Shaping a nanobody against a FeoA-like domain

The target is a FeoA-like domain-containing protein from Fusobacteriota, and the sequence here may be just one domain of it. FeoA proteins are associated with bacterial uptake of ferrous iron.

Target sequence: MACPITFAESNKTLKIVKILGGDRAKSKLLDRGLRVGEYLSMSKGSCRGNIILKTKTSKYAVGFGLASKIIVDEV

Starting nanobody: QVQLVESGGGLVQAGGSLRLSCAASGASSNFYYMTWFRQAPGKEREFVAAVRWSDGITTYLPSVKGRFTISRDNAKNTVYLQMSSLKPEDTAVYYCGGRERSSSPGSPGKFYWGQGTQVTVSS

A model of the two together, with the target as the first chain:
């Protein structure tokens, strides 16, 4: 079932199922390789308001606002 | 077992309002977050709104932001969706979902969702 990634439990396998917002938000996430169908996990960042997304190949720091537009399935 | 029961759907004219309710029943009242989804005929299920139980932080689908308000009543284990300025494109079956808090580190809580309630917006 889907939720915003900011609500998901840390260090769990998640799958991106939808990106909310317009082409700008989608483009910013795609620049980091984050697209619908991608598997990742999430943890708290060292800075307040940031989260860390970990894919198979990379880690990314993403601000809370952009992260709240990522809808994931908790697998 | 936890059950989620939606209510408040119906037929309404465009520009009108409805308030959906989703009541949790059963043994557990320990949700981490609750969500609303919708599914129109022939379309994929679409996220509408969510509320985190601990602090009330909300997230909305952009097309409904400003028109829909999700809220919660922790004492009743109930989430609401106040829908205003309804449009024909809001016509769908609306589903409530909820993620139970996990008591075990590393294990996700169980996710529950209901049977849905029909919302039909006529022009």
């Amino acid at each position: 079932m889907a939720c915003p990634i900011t609500f998901a439990e840390s260090n769990k396998t998640l799958k991106i199922v939808k990106i909310l917002g317009g082409d700008r938000a989608k483009s910013k996430l795609l620049d980091r390789g984050l697209r619908v169908g991608e598997y990742l996990s999430m943890s708290k960042g060292s800075c307040r308001g940031n989260i860390i997304l970990k894919t198979k190949t990379s880690k990314y720091a993403v601000g809370f606002g952009l992260a709240s537009k990522i809808i994931v399935d908790e697998v | 077992q936890v059950q989620l029961v939606e209510s408040g759907g119906g037929l309404v004219q465009a520009g009108g309002s409805l308030r959906l309710s989703c009541a949790a029943s059963g043994a557990s009242s320990n949700f981490y977050y609750m969500t609303w989804f919708r599914q129109a005929p022939g379309k994929e299920r679409e996220f509408v709104a969510a509320v985190r139980w601990s602090d009330g932080i909300t997230t909305y689908l952009p097309s409904v932001k400003g028109r829909f308000t999700i809220s919660r009543d922790n004492a009743k284990n109930t989430v609401y969706l106040q829908m205003s300025s309804l449009k024909p494109e809001d016509t769908a079956v609306y589903y409530c979902g909820g993620r139970e808090r996990s008591s075990s580190p590393g294990s996700p809580g169980k996710f529950y969702w209901g049977q849905g309630t029909q919302v039909t917006v006529s022009s």

The site is mostly loops, with a little helix and strand, and includes both ends of the target chain. Residues are numbered sequentially along each chain, not by an antibody scheme. Every structure and outcome here is a computer prediction, and none is a laboratory measurement.

Each round makes replacements in the nanobody's binding loops (CDRs) and compares the result with the baseline, the best design so far. The starting nanobody has no reliably predicted position on the target.

Round 1. Problem: What happens with Thr35 to Arg in CDR1 and Ser102 to Arg in CDR3? Neither original residue has a known partner. Solution: The modelled interaction gets weaker, and both are discarded. The added positive charges leave the pose uncertain, so no contact explains the drop.

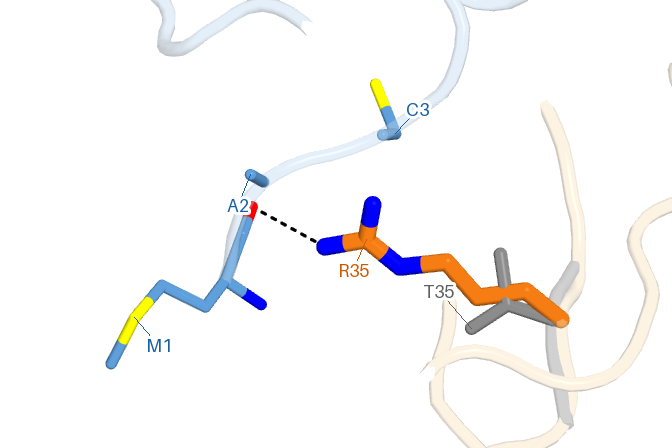
Thr35 to Arg in orange, with the old side chain overlaid in gray and the target's Met1, Ala2 and Cys3 in blue. Here and below, any dashes link polar atoms that lie close in one sampled model; only those that persist from model to model count as bonds in the text.

Round 2. Problem: How does Ser107 to Gln fare in CDR3, where no contacts can yet be assigned? Solution: The modelled interaction holds about level, so serine stays. Glutamine offers a longer polar reach, but the nanobody still does not settle.

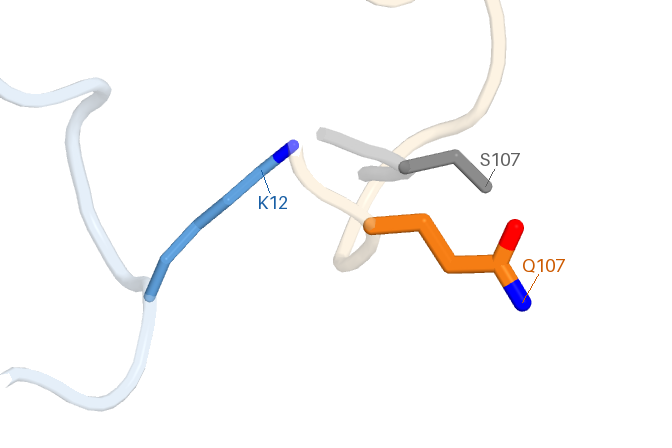
Ser107 to Gln, with the target's Lys12.

Round 3. Problem: What about Tyr33 to Trp in CDR1, Ala50 to Leu in CDR2 and Arg99 to His in CDR3, all without established partners? Solution: The set weakens the modelled interaction and is dropped. It enlarges positions 33 and 50 and largely removes a charge at 99, but the uncertain pose hides which matters.

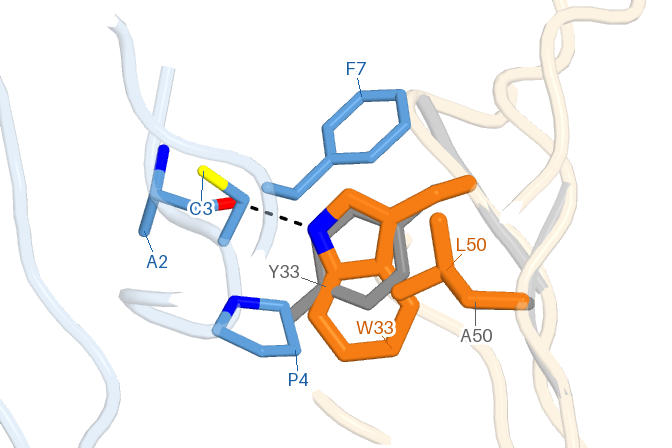
Tyr33 to Trp and Ala50 to Leu, old binder overlaid, with the target's Ala2, Cys3, Pro4 and Phe7.

Round 4. Problem: What follows from Tyr32 to Phe in CDR1, with Ser107 to Gly and Gly109 to Glu in CDR3? Their starting contacts are unknown. Solution: A weaker modelled interaction leaves the baseline in place. Position 32 loses its hydroxyl and CDR3 gains an acid, but no dependable pose emerges to explain the result.

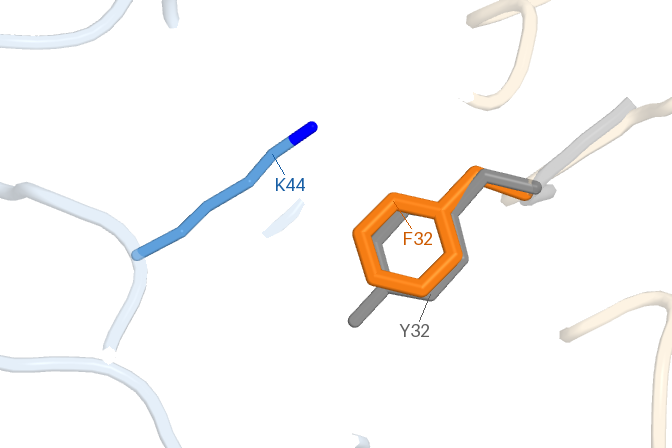
Tyr32 to Phe, old binder overlaid, with the target's Lys44.

Round 5. Problem: How do Tyr32 to Phe, Tyr33 to Thr and, in CDR3, Gly106 to Arg combine? None has a defined partner beforehand. Solution: The modelled interaction weakens, and none is kept. With the placement still unresolved, the cause is unclear.

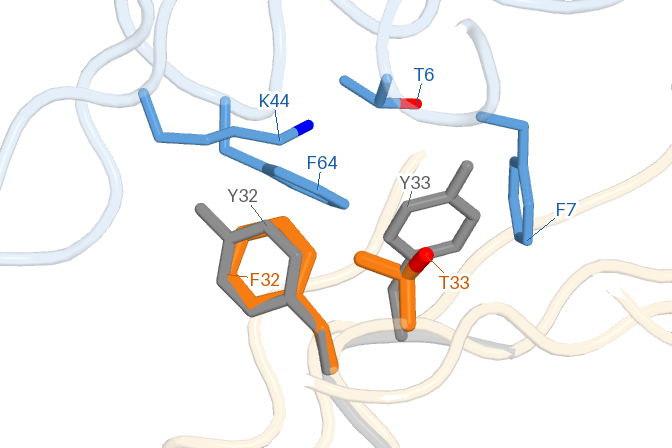
Tyr32 to Phe and Tyr33 to Thr, old binder overlaid, with the target's Thr6, Phe7, Lys44 and Phe64.

Round 6. Problem: What does Tyr32 to Arg do, given that the tyrosine has no assignable contacts? Solution: The modelled interaction gets stronger, and this becomes the baseline. In a now well-defined pose, Arg32 forms a salt bridge with the target's Glu74, lies against Glu9 and hydrogen-bonds to the Phe7 backbone. A long, positive side chain probably suits this acidic patch in a way that neutral rings cannot.

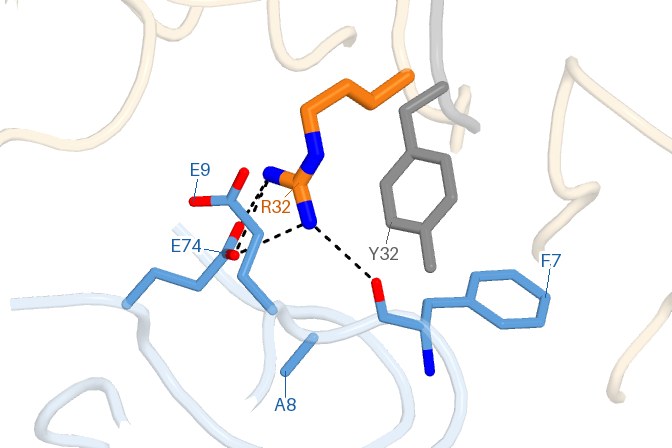
Tyr32 to Arg, with the target's Phe7, Ala8, Glu9 and Glu74.

Round 7. Problem: What comes of Arg32 to Ser with Glu100 to Pro in CDR3? Arg32 engages the target's Phe7, Glu9 and Glu74, while Glu100 has no lasting contact. Solution: The pair is rejected, as the modelled interaction gets weaker. Neither new residue holds onto the target, and the nanobody's Pro108 leaves Glu74, although its Arg99 now touches that acid. Losing arginine's reach and charge is the likely cause, but the proline may contribute.

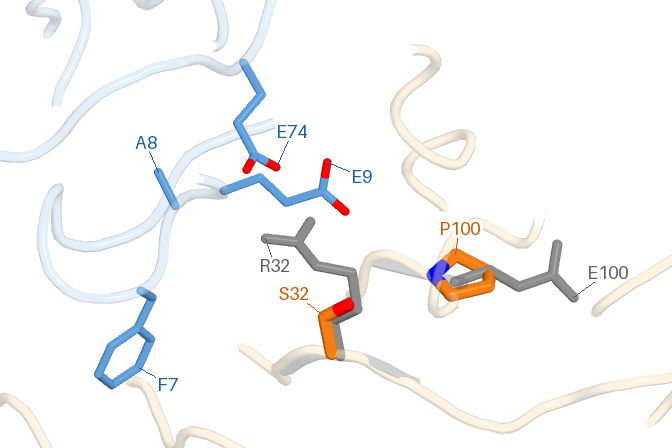
Arg32 to Ser and Glu100 to Pro, with the target's Phe7, Ala8, Glu9 and Glu74.

Round 8. Problem: How do Pro108 to Arg and Phe111 to His fare in CDR3? The proline rests on the target's Glu74 and Val75, and the phenylalanine on Met1. Solution: Together they strengthen the modelled interaction and join the baseline. Arg108 forms salt bridges with Glu9 and Glu74, hydrogen-bonds to the Thr13 and Val75 backbones and lies against Lys12. His111 stays on Met1, joined by the nanobody's Tyr33 and Phe37, while Arg32 also pairs with Glu9. More positive charge at the acidic patch plausibly helps, though neither replacement is tested alone.

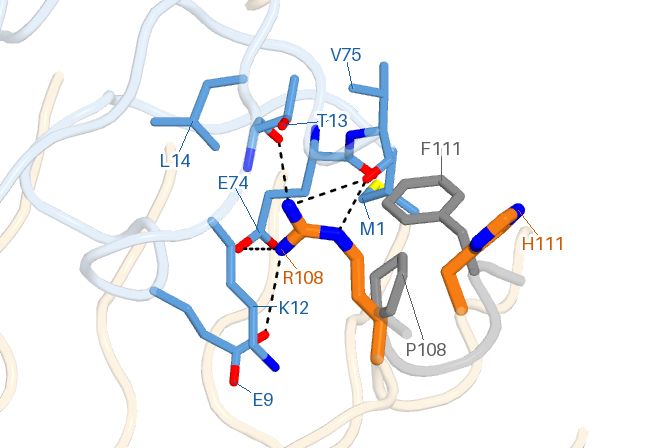
Pro108 to Arg and Phe111 to His, with the target's Met1, Glu9, Lys12, Thr13, Leu14, Glu74 and Val75.

Round 9. Problem: What about Thr35 to Gln and Arg99 to Lys? Thr35 only grazes the target's Ala2, while Arg99 touches Met1 and forms a salt bridge with Glu74. Solution: The modelled interaction gets stronger, and both carry forward. Gln35 hydrogen-bonds to the Ala2 backbone, and Lys99 keeps the Glu74 bridge. Glutamine's extra reach may outweigh the losses, as positions 37 and 99 leave Met1 and Arg108 gives up its Glu74 bridge. The credit cannot be split between the replacements.

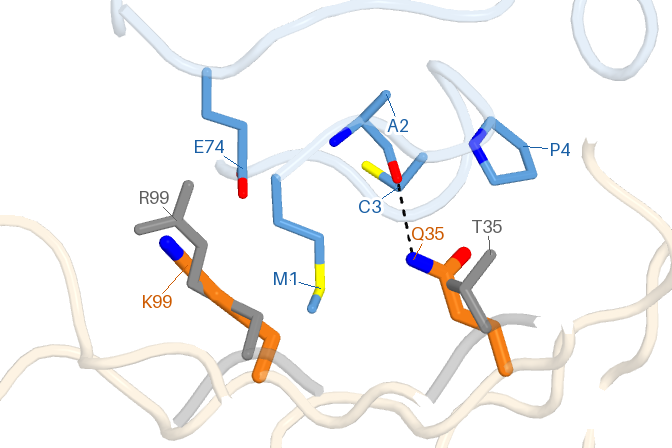
Thr35 to Gln and Arg99 to Lys, with the target's Met1, Ala2, Cys3, Pro4 and Glu74.

Round 10. Problem: What happens with Arg32 to Tyr and Tyr33 to Ala? Arg32 meets the target's Phe7, Glu9 and Glu74, and Tyr33 covers Met1, Cys3 and Phe7. Solution: The modelled interaction weakens, so the baseline stands. Both new residues touch only Phe7. The nanobody's Lys99 and Arg108 lose their salt bridges too, despite added packing by Gln35 and Lys99. Removing a charge and shrinking its neighbour probably unsettles both the acidic and hydrophobic patches.

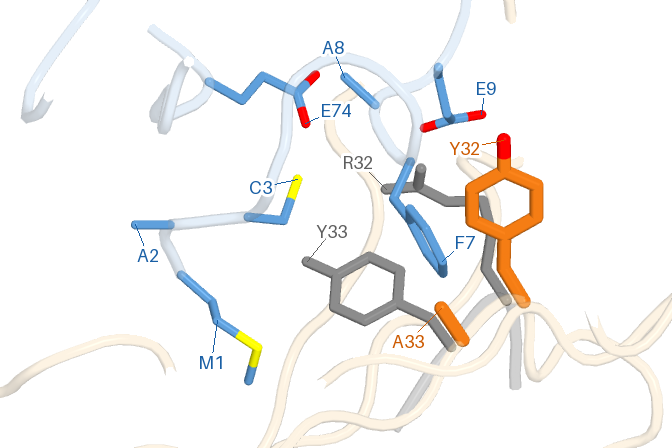
Arg32 to Tyr and Tyr33 to Ala, with the target's Met1, Ala2, Cys3, Phe7, Ala8, Glu9 and Glu74.

Round 11. Problem: How does CDR2 take Ala50 to Phe and Thr59 to Val? Ala50 sits against the target's Pro4 and Phe7, and Thr59 against Pro4 and Ser68. Solution: A much weaker modelled interaction rules the pair out. Both new residues touch Pro4 and Phe7, but the nanobody's Tyr33 loses Phe7 and its Arg52 loses a hydrogen bond to the Thr6 backbone. Gains elsewhere do not compensate. The ring may crowd a space sized for alanine, though losing threonine's hydroxyl could also matter.

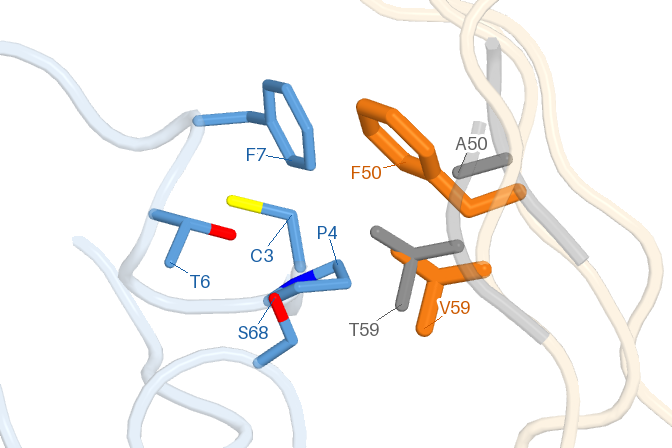
Ala50 to Phe and Thr59 to Val, with the target's Cys3, Pro4, Thr6, Phe7 and Ser68.

Round 12. Problem: What is the effect of Tyr33 to Trp with His111 to Val? Both original residues contact the target's Met1, and Tyr33 also meets Cys3 and Phe7. Solution: The modelled interaction gets far weaker, and both are discarded. The new residues keep the same partners, so their own contacts do not explain the fall. Elsewhere, the nanobody's Arg108 loses its Glu9 salt bridge and Ser107 its backbone hydrogen bond to Lys12, hinting that CDR3 shifts.

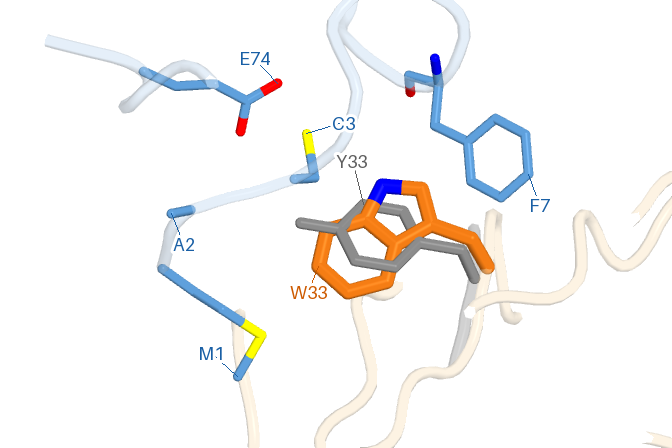
Tyr33 to Trp, with the target's Met1, Ala2, Cys3, Phe7 and Glu74.

Round 13. Problem: How does Pro105 to Gln fare in CDR3, where the proline's backbone hydrogen-bonds to the target's Lys12? Solution: The modelled interaction is essentially unchanged, and proline stays. Gln105 finds no steady partner, and the nanobody's Ser107 also lets go of Lys12, suggesting that these bonds contribute little.

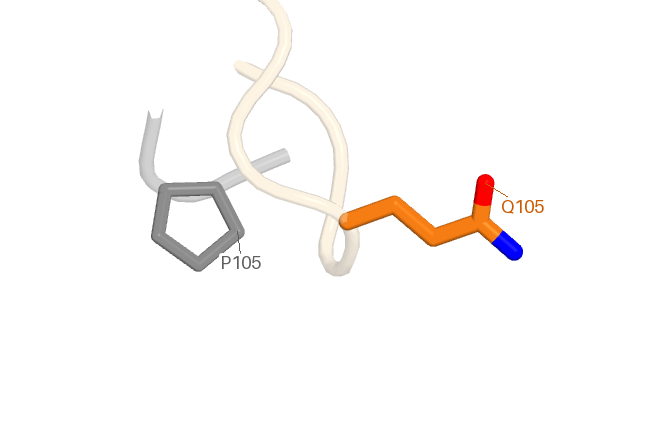
Pro105 to Gln, old binder overlaid, with no target residue close enough to draw.

Round 14. Problem: What about Tyr33 to Phe, Ile57 to Gly in CDR2 and Gly97 to Ala in CDR3? Tyr33 covers the target's Met1, Cys3 and Phe7, Ile57 brushes Phe7 and Phe64, and Gly97 skims Met1. Solution: The modelled interaction strengthens, making this the baseline. Phe33 keeps the tyrosine's partners, while Gly57 and Ala97 remain marginal. The nanobody's Gln35 gains Cys3 and Lys99 regains Met1, though Phe37 leaves Ala2 and Ser107 releases Lys12. A ring without a hydroxyl may suit this hydrophobic patch, but no replacement is isolated.

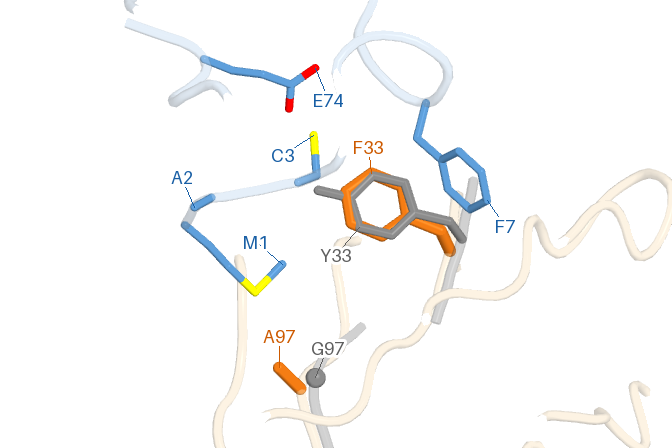
Tyr33 to Phe and Gly97 to Ala, with the target's Met1, Ala2, Cys3, Phe7 and Glu74.

Round 15. Problem: What follows from Ser28 to Thr in CDR1 with Pro105 to Gln, when neither has a persistent target contact? Solution: Little changes in the modelled interaction, and neither is kept. The nanobody's Ser102 gains a hydrogen bond to the target's Glu9, but both new residues stay unengaged, which probably explains the tie.

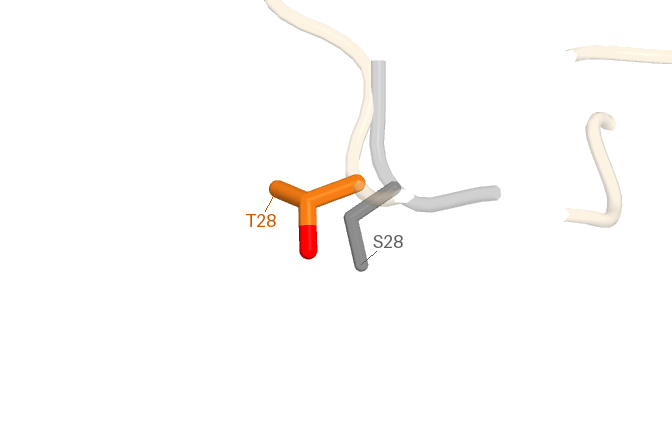
Ser28 to Thr, with no target residue close enough to draw.

Round 16. Problem: What does Gly106 to Tyr do in CDR3, where the glycine has no stable partner? Solution: The modelled interaction stays about the same, so glycine remains. The ring finds nothing to rest on. The nanobody's Pro105 and Ser107 regain backbone hydrogen bonds to the target's Lys12, which again seem to matter little.

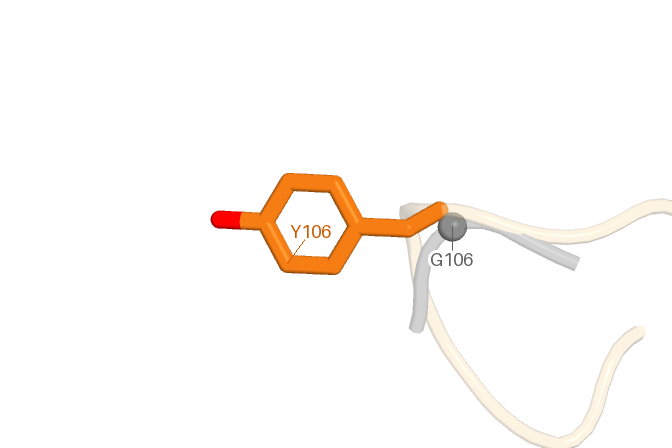
Gly106 to Tyr, with no target residue close enough to draw.

The best design comes from round 14. It carries Arg32, Phe33, Gln35, Gly57, Ala97, Lys99, Arg108 and His111, and its modelled interaction is far stronger than at the start, with a confidently predicted interface.

Final nanobody: QVQLVESGGGLVQAGGSLRLSCAASGASSNFRFMQWFRQAPGKEREFVAAVRWSDGGTTYLPSVKGRFTISRDNAKNTVYLQMSSLKPEDTAVYYCAGKERSSSPGSRGKHYWGQGTQVTVSS

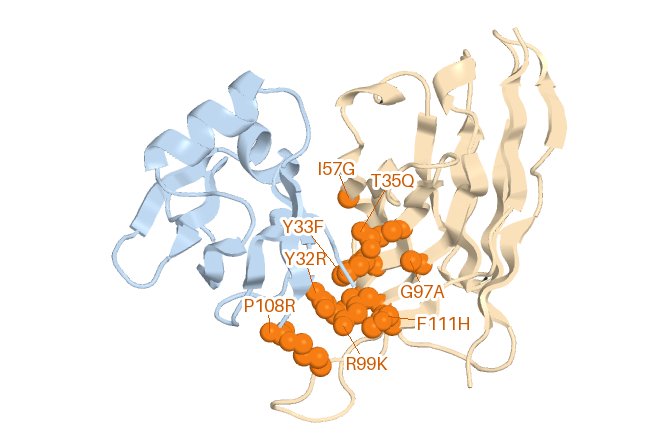
The final complex, with the target pale blue, the nanobody pale orange and side chains that differ from the start as orange spheres.

What does this target want? The predictions favor long, positive side chains facing its Glu9 and Glu74. The nanobody's Arg32 has the clearest evidence, supported by Lys99 and Arg108. Both arginines also hydrogen-bond to the target's backbone, and Arg108 is tolerated beside the like-charged Lys12.

Around the target's Met1, Cys3 and Phe7, the predictions favor a single aromatic ring at nanobody position 33, with Gln35 reaching the Ala2 backbone and His111 and the framework's Trp113 against Met1. In CDR2, a small Ala50 and a polar Thr59 flank the target's Pro4, while Arg52 bonds to the Thr6 backbone. The framework's Phe47, Leu61 and Pro62 add hydrophobic cover for the target's Leu20.

The predictions argue against losing the charge at 32, putting tryptophan or a small residue at 33, or adding bulk at 50, although each of those was tried alongside other replacements. The changes tested at 28 and from 105 to 107 bring no predicted benefit.